# Reading a nanobody interface with an ASCH domain protein

Target, an ASCH domain-containing protein from Eubacteriales (possibly one domain of it): MERFKGSTARLKMKKMILDGGYFNDTEYICKVAAYEKEQANIYLLTGKTELPEFSLDAIYECVLDEEEQETACAGVIRERYWSKHGKVLVFHIENGFYKKNVN

Starting nanobody: QVQLQESGGGVVGPGGSLRLACAFSGRFLMQQNPAWFRQTPGEERDFVAAIRYSSNKLSYGDFVEGRFTITRDNAKNTVNLQMNFLKPEDTADYYCAAIFELRMDPPGFYWGQGTQVTVSS

Folding the sequences together gives this model.
């Protein structure tokens, strides 16, 4: 079974990189469709959330549920697209994974 | 201001073909990851086809079964849907969509007004 596939991912903007851009404090619930380890990409399904709500010019934190712990990473959304599986984000990991305390 | 205009719809018999076009107009556009959807009255829009700008990878709804082809024509600033072997169940309003990045506003997308395809039996 592929790592993270089917897991819940919570995505929240940490920083808007573009000067004059809109900072969005919303936490989005996504589902992991795939993880490409060599390319450091996580493919996220956004469900009902429309693709334009996500910015290509921001740093996000992505928190992934793994049984007894939450694994997090920071990165950027490289692409937003529609597919037969739904609305997809390509989330590129910039700083590896780190553990978040679950409490 | 950005506008999307579908064209090419019409009435055709079963097994026939139609070519839909989505023209983008207005100010200068950066078009990314366009898609086609369809809708019958009282139902949600169904995904038909999409093309990813970054990879040129294509995606089609399962009901397409190899009968439709999405293409992009950068010279004409259009996205086209070639529809072959049409069936009565393909009868619907067809919409194109695109996602645009606007500097002073949150990212947005635009829908066209639709073009009707009717496959009469």
């Amino acid at each position: 079974m592929e790592r993270f596939k089917g897991s819940t991912a919570r995505l929240k903007m940490k920083k808007m990189i573009l000067d004059g851009g809109y900072f969005n404090d919303t936490e989005y619930i996504c589902k992991v469709a795939a993880y490409e380890k060599e390319q450091a990409n996580i493919y996220l399904l956004t469900g009902k959330t429309e693709l334009p709500e996500f910015s290509l010019d921001a740093i996000y934190e992505c928190v992934l549920d793994e049984e007894e712990q939450e694994t997090a990473c920071a990165g950027v959304i490289r692409e937003r697209y529609w597919s037969k599986h739904g609305k997809v984000l390509v989330f590129h990991i910039e700083n590896g994974f780190y553990k978040k305390n679950v409490n | 201001q950005v506008q999307l205009q579908e064209s090419g719809g019409g009435v055709v018999g079963p097994g026939g073909s139609l070519r839909l076009a989505c023209a983008f107009s207005g100010r200068f556009l950066m078009q990314q990851n366009p898609a086609w959807f369809r809708q019958t009255p009282g139902e949600e829009r169904d995904f038909v086809a999409a093309i990813r700008y970054s990879s040129n990878k294509l995606s089609y709804g399962d009901f397409v079964e190899g009968r439709f082809t999405i293409t992009r024509d950068n010279a004409k600033n259009t996205v086209n849907l070639q529809m072959n072997f049409l069936k009565p169940e393909d009868t619907a309003d067809y919409y194109c969509a695109a996602i645009f990045e606007l500097r002073m506003d949150p990212p947005g997308f635009y829908w066209g007004q639709g073009t009707q395809v009717t496959v009469s039996s």

The site centres on a target strand running through E79, R80, Y81, W82 and S83, with L51 and P52 in a nearby helix. The binder's CDR1 and CDR2 make polar contacts with target E79, its framework and CDR3 gather around W82, and CDR3 also reaches the helix. Residues are numbered sequentially along each chain, not by an antibody scheme.

All structures and outcomes here are computed, not measured. Each candidate swaps binder residues in the working design, the best so far, and is compared with it.

## CDR2 and CDR3

Q: Do S54->N and P107->A together help or harm predicted binding?

A: They harm it greatly. In CDR2, S54 hydrogen-bonds to target E79, while P107 in CDR3 rests against target P52. The candidate has no reliable modelled placement, so its contacts are unknown. Either a longer side chain at 54 or the loss of proline's rigidity could be responsible. The starting sequence remains the working design.

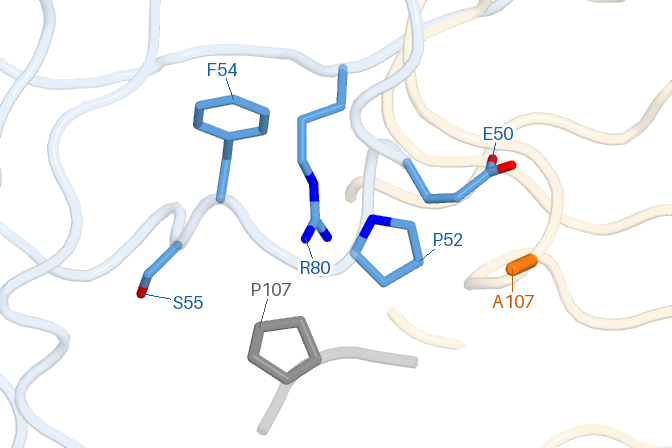
P107->A near target P52, S55 and R80, with the candidate overlaid on the earlier pose, the old side chain gray, the new one orange and target residues blue. Each close-up shows one of several predicted models, with close polar atoms joined by dashes; the text goes by what most predictions agree on, which may be fewer bonds.

Q: Is R52->Y a predicted improvement or regression?

A: A large regression, and it is dropped. R52 in CDR2 forms a salt bridge with target E79 and lies against Y81. Tyrosine could in principle pack with a ring but cannot supply the positive charge. The complex can no longer be modelled with confidence, which suggests the charge pair helps anchor it.

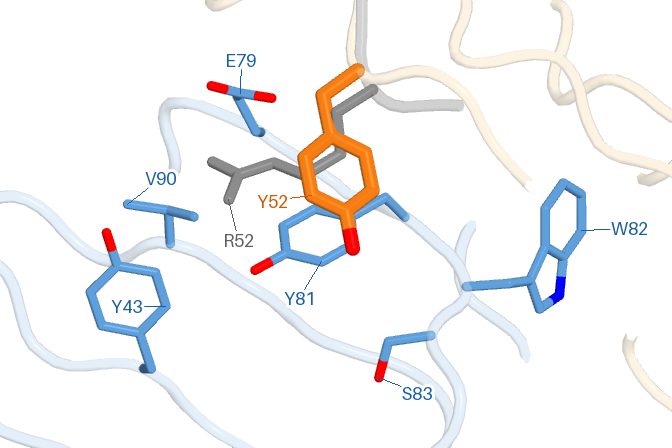
R52->Y near target E79, Y81 and W82.

Q: How would you characterise the predicted effect of M104->K?

A: Favourable, and K104 joins the working design. The CDR3 methionine has no lasting contact with the target, whereas lysine settles against target G20, although binder A50 eases away from W82. A long, charged side chain plausibly suits this loop, which includes the acidic D19, better than a greasy one.

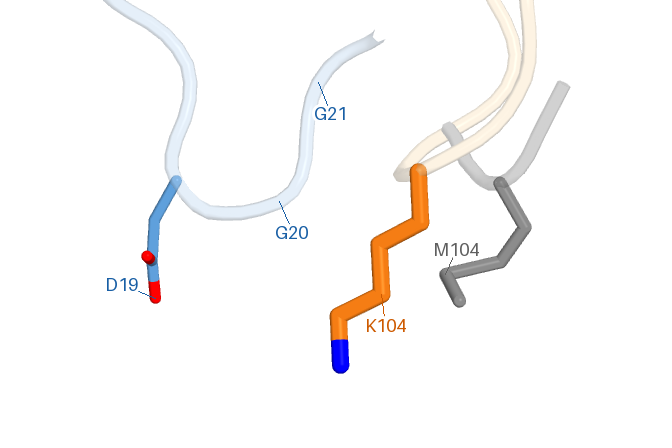
M104->K beside target D19, G20 and G21.

## Along CDR3

Q: Do A97->Q and E101->N help or harm modelled binding?

A: They harm it, so neither CDR3 swap is kept. A97 touches target W82, and glutamine hydrogen-bonds to it instead, while binder I99 loses that ring and A50 regains it. E101 bridges to target R80 but sits near the like-charged D57. Asparagine gives up the bridge for a hydrogen bond to D57 and contact with L56. The new bonds may not repay the lost charge pair and disturbed packing.

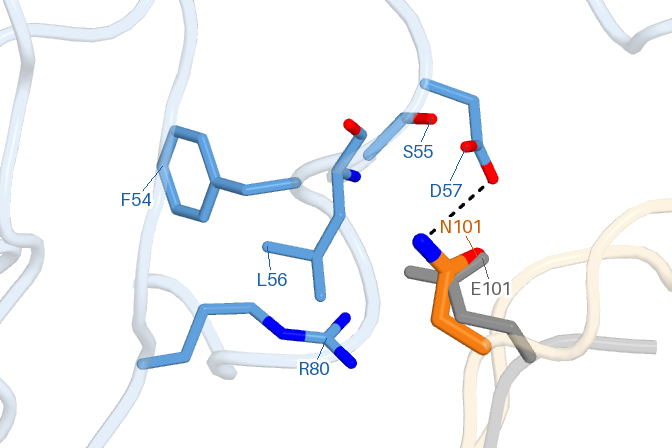
E101->N near target L56, D57 and R80.

Q: Is the candidate with L102->Y and P107->S a predicted improvement or regression?

A: Neither; it performs on par, and the working design stands. In CDR3, L102 has no regular target partner and tyrosine only grazes target L56. Serine at 107 loses the proline's contact with target P52. That contact appears dispensable, unless the tyrosine compensates.

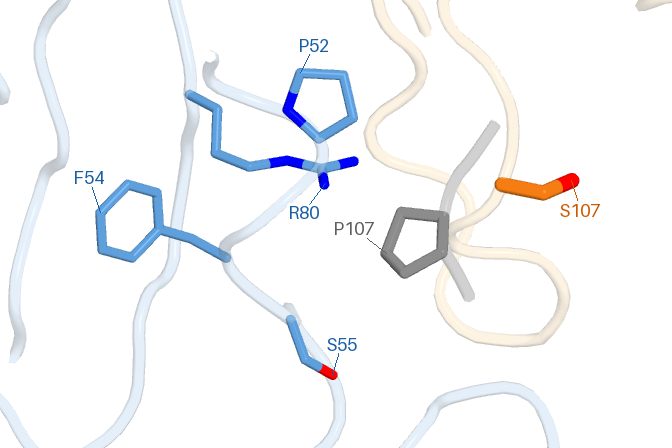
P107->S near target P52, S55 and R80.

Q: What is the computed effect of F100->I on binding?

A: Unfavourable, and F100 stays. Neither side chain at this CDR3 position engages the target consistently, so the contacts do not explain the result. The ring may support the loop's own shape.

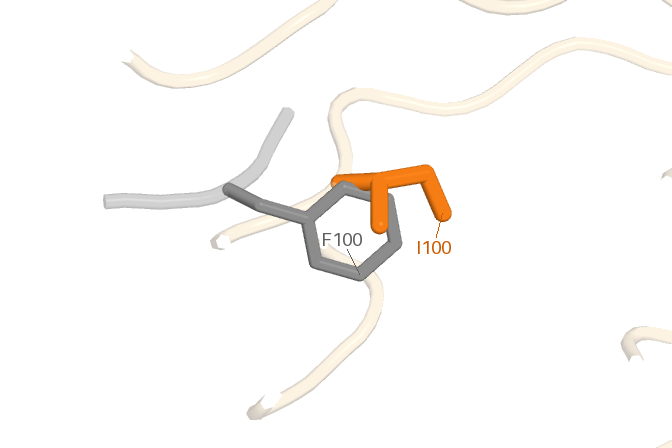
F100->I, with no target residue close enough to draw.

Q: Does E101->D help or harm predicted binding?

A: Neither, really, and E101 is retained. The shorter acid keeps the CDR3 salt bridge with target R80 and no longer sits close to D57, while binder A50 returns to W82. Charge seems to matter more here than exact length.

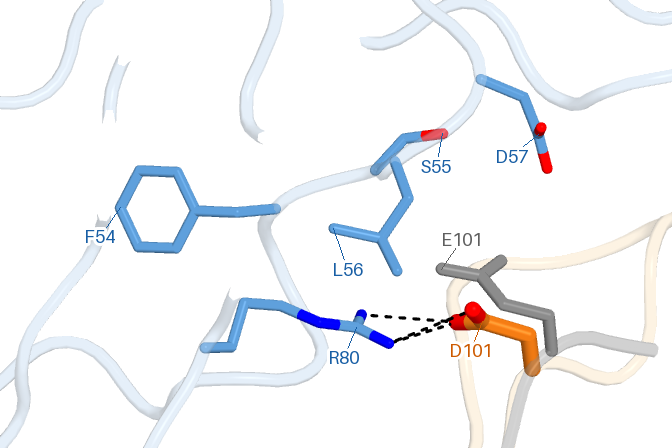
E101->D near target D57 and R80.

## Around target E79 to W82

Q: Are N33->V and E101->T a modelled improvement or regression?

A: A regression, and both are discarded. N33 in CDR1 hydrogen-bonds to target E79 and the backbone of R80, and touches Y81; valine keeps only the Y81 contact. Threonine in CDR3 merely brushes target L56 and R80, losing the salt bridge. Binder R103 gains a bridge to target D57, apparently too little to offset these polar losses.

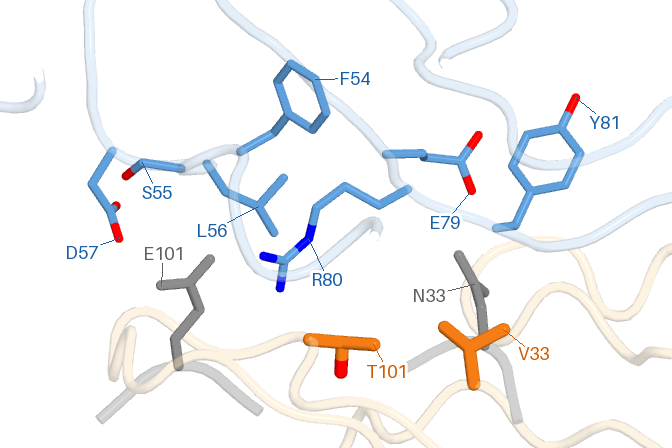
N33->V and E101->T among target L56, D57, E79, R80 and Y81.

Q: How do A50->R and R52->T affect predicted binding?

A: Very unfavourably, and neither CDR2 swap survives. A50 lightly touches target W82, and R52 pairs with E79. The candidate finds no dependable pose, so an arginine at 50 does not rescue the loss at 52. This fits the R52->Y result, although crowding near W82 could also contribute.

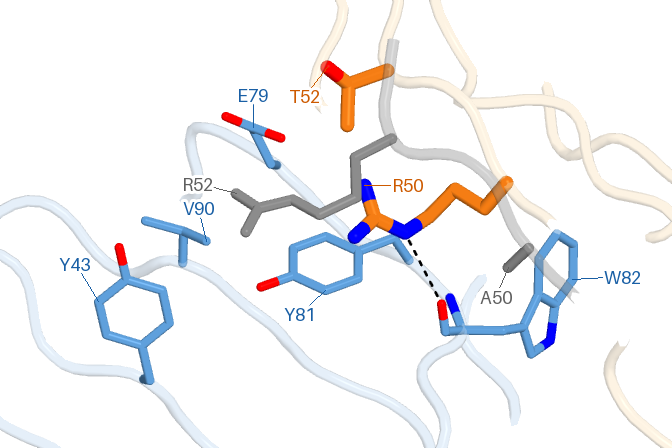
A50->R and R52->T near target E79, Y81 and W82.

Q: Do I99->F and P107->S help or harm computed binding?

A: They harm it, and the working design is unchanged. Phenylalanine at CDR3 position 99 meets the same target residues as isoleucine: L51, P52, R80 and W82. Serine again loses target P52, and binder A50 regains W82. Since P107->S was tolerated in another pairing, a poorly fitting ring is the likelier cause, though this pair cannot prove it.

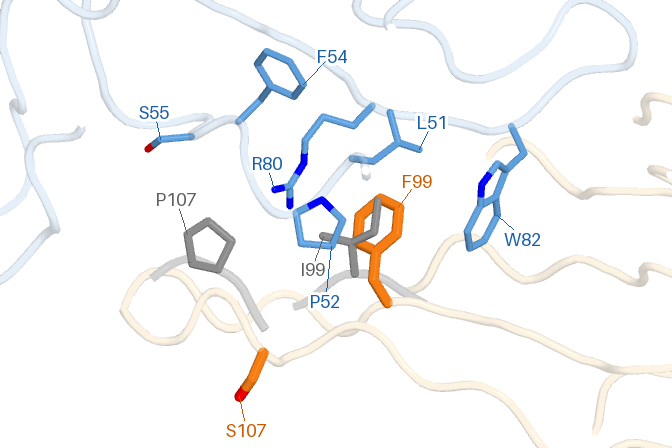
I99->F and P107->S near target L51, P52, R80 and W82.

Q: Is N33->V alone a predicted improvement or regression?

A: A regression, so N33 stays. Valine lies against target Y81 and W82 but cannot make the CDR1 hydrogen bonds to E79 and the R80 backbone. Binder I99 also loses contact with target R80. Despite its aromatic neighbours, this position seems to need a polar group.

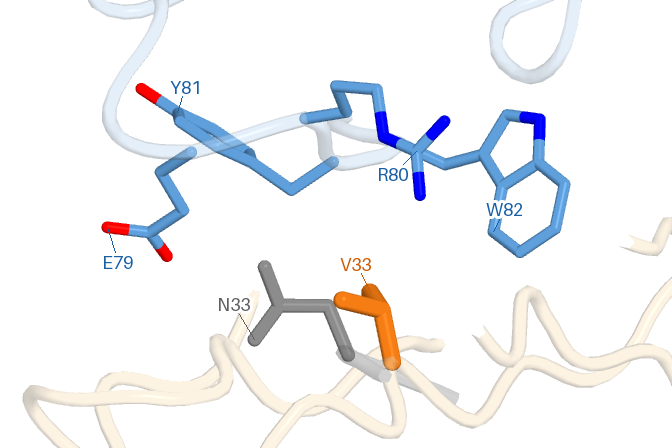
N33->V beside target E79, R80, Y81 and W82.

## Around target P52 and W82

Q: What is the predicted effect of P106->K with F109->L?

A: Favourable, and both CDR3 swaps enter the working design. P106 only skims target Y22, whereas lysine lies along Y22, P52 and E53 and forms a salt bridge with E53. Leucine preserves the phenylalanine's contacts with target P52 and W82. Binder E101 also gains contact with target L56, and binder K104 makes a backbone-to-backbone hydrogen bond with target Y22. The new charge pair is an appealing explanation, but neither swap is tested alone.

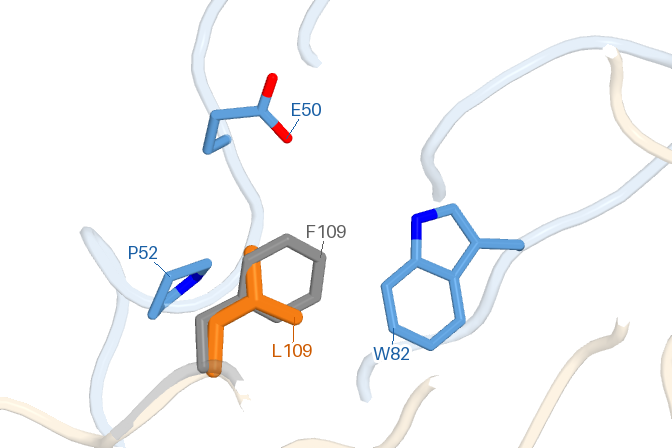
F109->L near target E50, P52 and W82.

Q: Do Q32->H and A97->V help or harm modelled binding?

A: Neither, really, and they are not adopted. Q32 in CDR1 has no stable target contact, and histidine just reaches target L56 and R80. Valine at 97 touches target W82 as alanine does. Binder L109 gains target E50, while E101 loses target L56, K104 its bond to Y22 and K106 its contact with P52. The gains and losses may cancel.

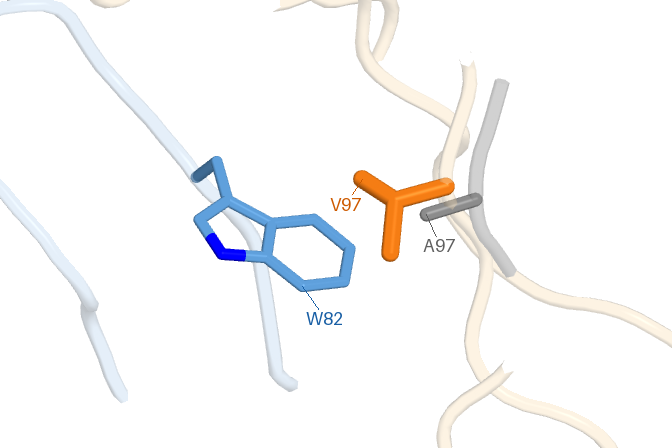
A97->V beside target W82.

Q: Is A97->W a computed improvement or regression?

A: A regression, and A97 remains. Tryptophan at the base of CDR3 reaches target L51 as well as W82, but binder A35 loses W82 and binder I99 loses both P52 and W82. The large ring probably crowds out its neighbours, consistent with valine being tolerated in its pairing.

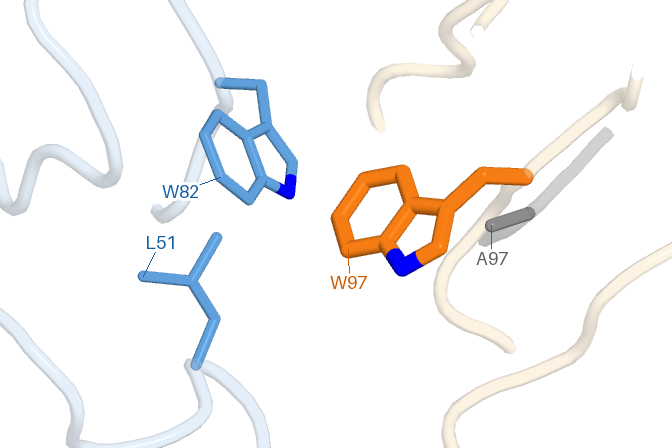
A97->W near target L51 and W82.

Q: How would you characterise the modelled effect of I99->M?

A: Unfavourable, so I99 is kept. Methionine still touches target L51, P52, R80 and W82. Further along CDR3, however, K104 loses its backbone bond to target Y22, and K106 loses target P52 and the E53 salt bridge. Isoleucine's compact, branched shape may position the loop in a way that neither methionine nor phenylalanine matches.

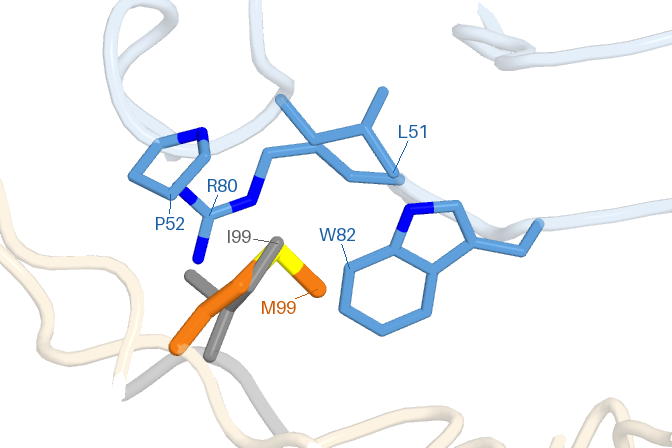
I99->M among target L51, P52, R80 and W82.

## The target's loops

Q: Do E101->G and R103->H help or harm predicted binding?

A: They harm it, and both CDR3 swaps are set aside. E101 now hydrogen-bonds to target S55 and the L56 backbone as well as bridging to R80; glycine holds none of these. Histidine keeps R103's contact with target L18 and adds a backbone hydrogen bond to D57. Binder K104 loses its bond to target Y22, and K106 slips off P52. Removing the acid, perhaps loosening the loop too, is the likelier cause.

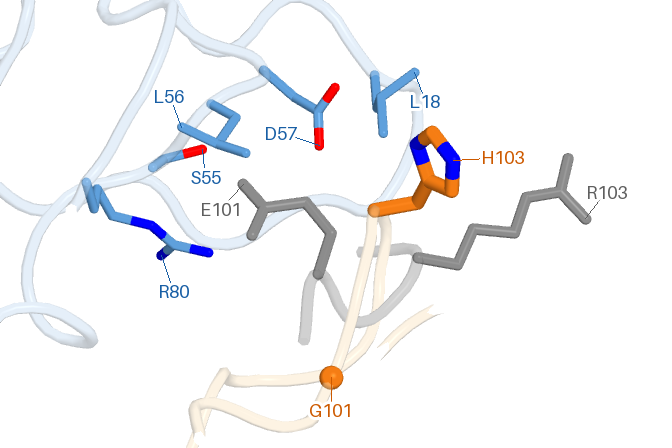
E101->G and R103->H near target L18, S55, L56, D57 and R80.

Q: Are N33->T and K104->R a predicted improvement or regression?

A: A regression, and neither is carried forward. Threonine in CDR1 loses the hydrogen bonds to target E79 and R80 and only grazes W82. Arginine in CDR3 keeps lysine's contacts with target D19, G21 and Y22 and adds L18. Binder S59 loses its bond to the target K84 backbone and binder A97 loses W82, though binder E101 moves clear of target D57. The N33->V result makes position 33 the main suspect.

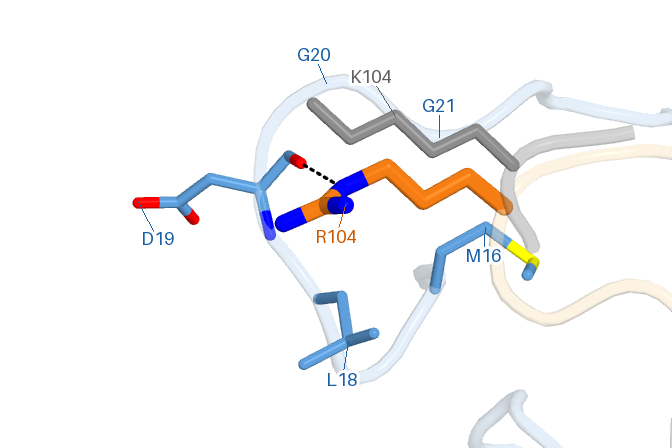
K104->R near target L18, D19 and G21.

## What the target wants

The best design carries M104->K, P106->K and F109->L. It is predicted to bind far better than the start, with a confidently modelled interface.

Its sequence: QVQLQESGGGVVGPGGSLRLACAFSGRFLMQQNPAWFRQTPGEERDFVAAIRYSSNKLSYGDFVEGRFTITRDNAKNTVNLQMNFLKPEDTADYYCAAIFELRKDKPGLYWGQGTQVTVSS

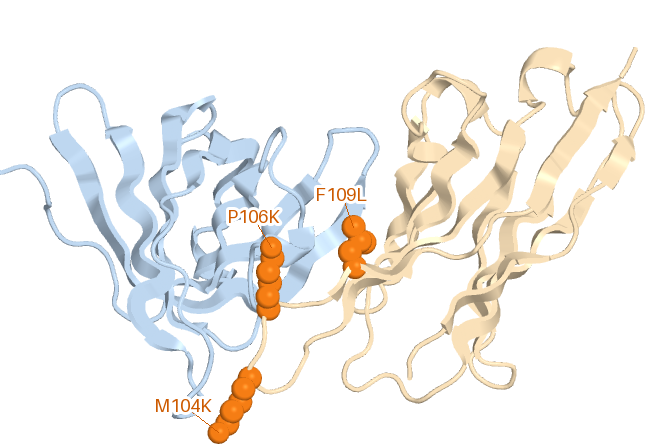
The whole final complex, with the target pale blue, the binder pale orange and side chains that differ from the start as orange spheres.

The predictions favor a polar grip on target E79: arginine at binder position 52 and asparagine at 33, with S54 alongside. Around target W82 and P52 they favor a snug nonpolar surface, made of binder A35, F37 and F47, a small residue at 97, isoleucine at 99 and leucine, so far tested only with K106, at 109.

In CDR3 they favor an acid at 101 facing target R80, lysine at 104 against the target's D19 to Y22 loop, and lysine at 106 near target E53. Binder F100 is worth keeping even without a direct contact. The models argue against removing the charge at 52 or 101, losing the hydrogen bonds at 33, adding a bulky ring at 97, or assuming that any hydrophobic side chain will do at 99.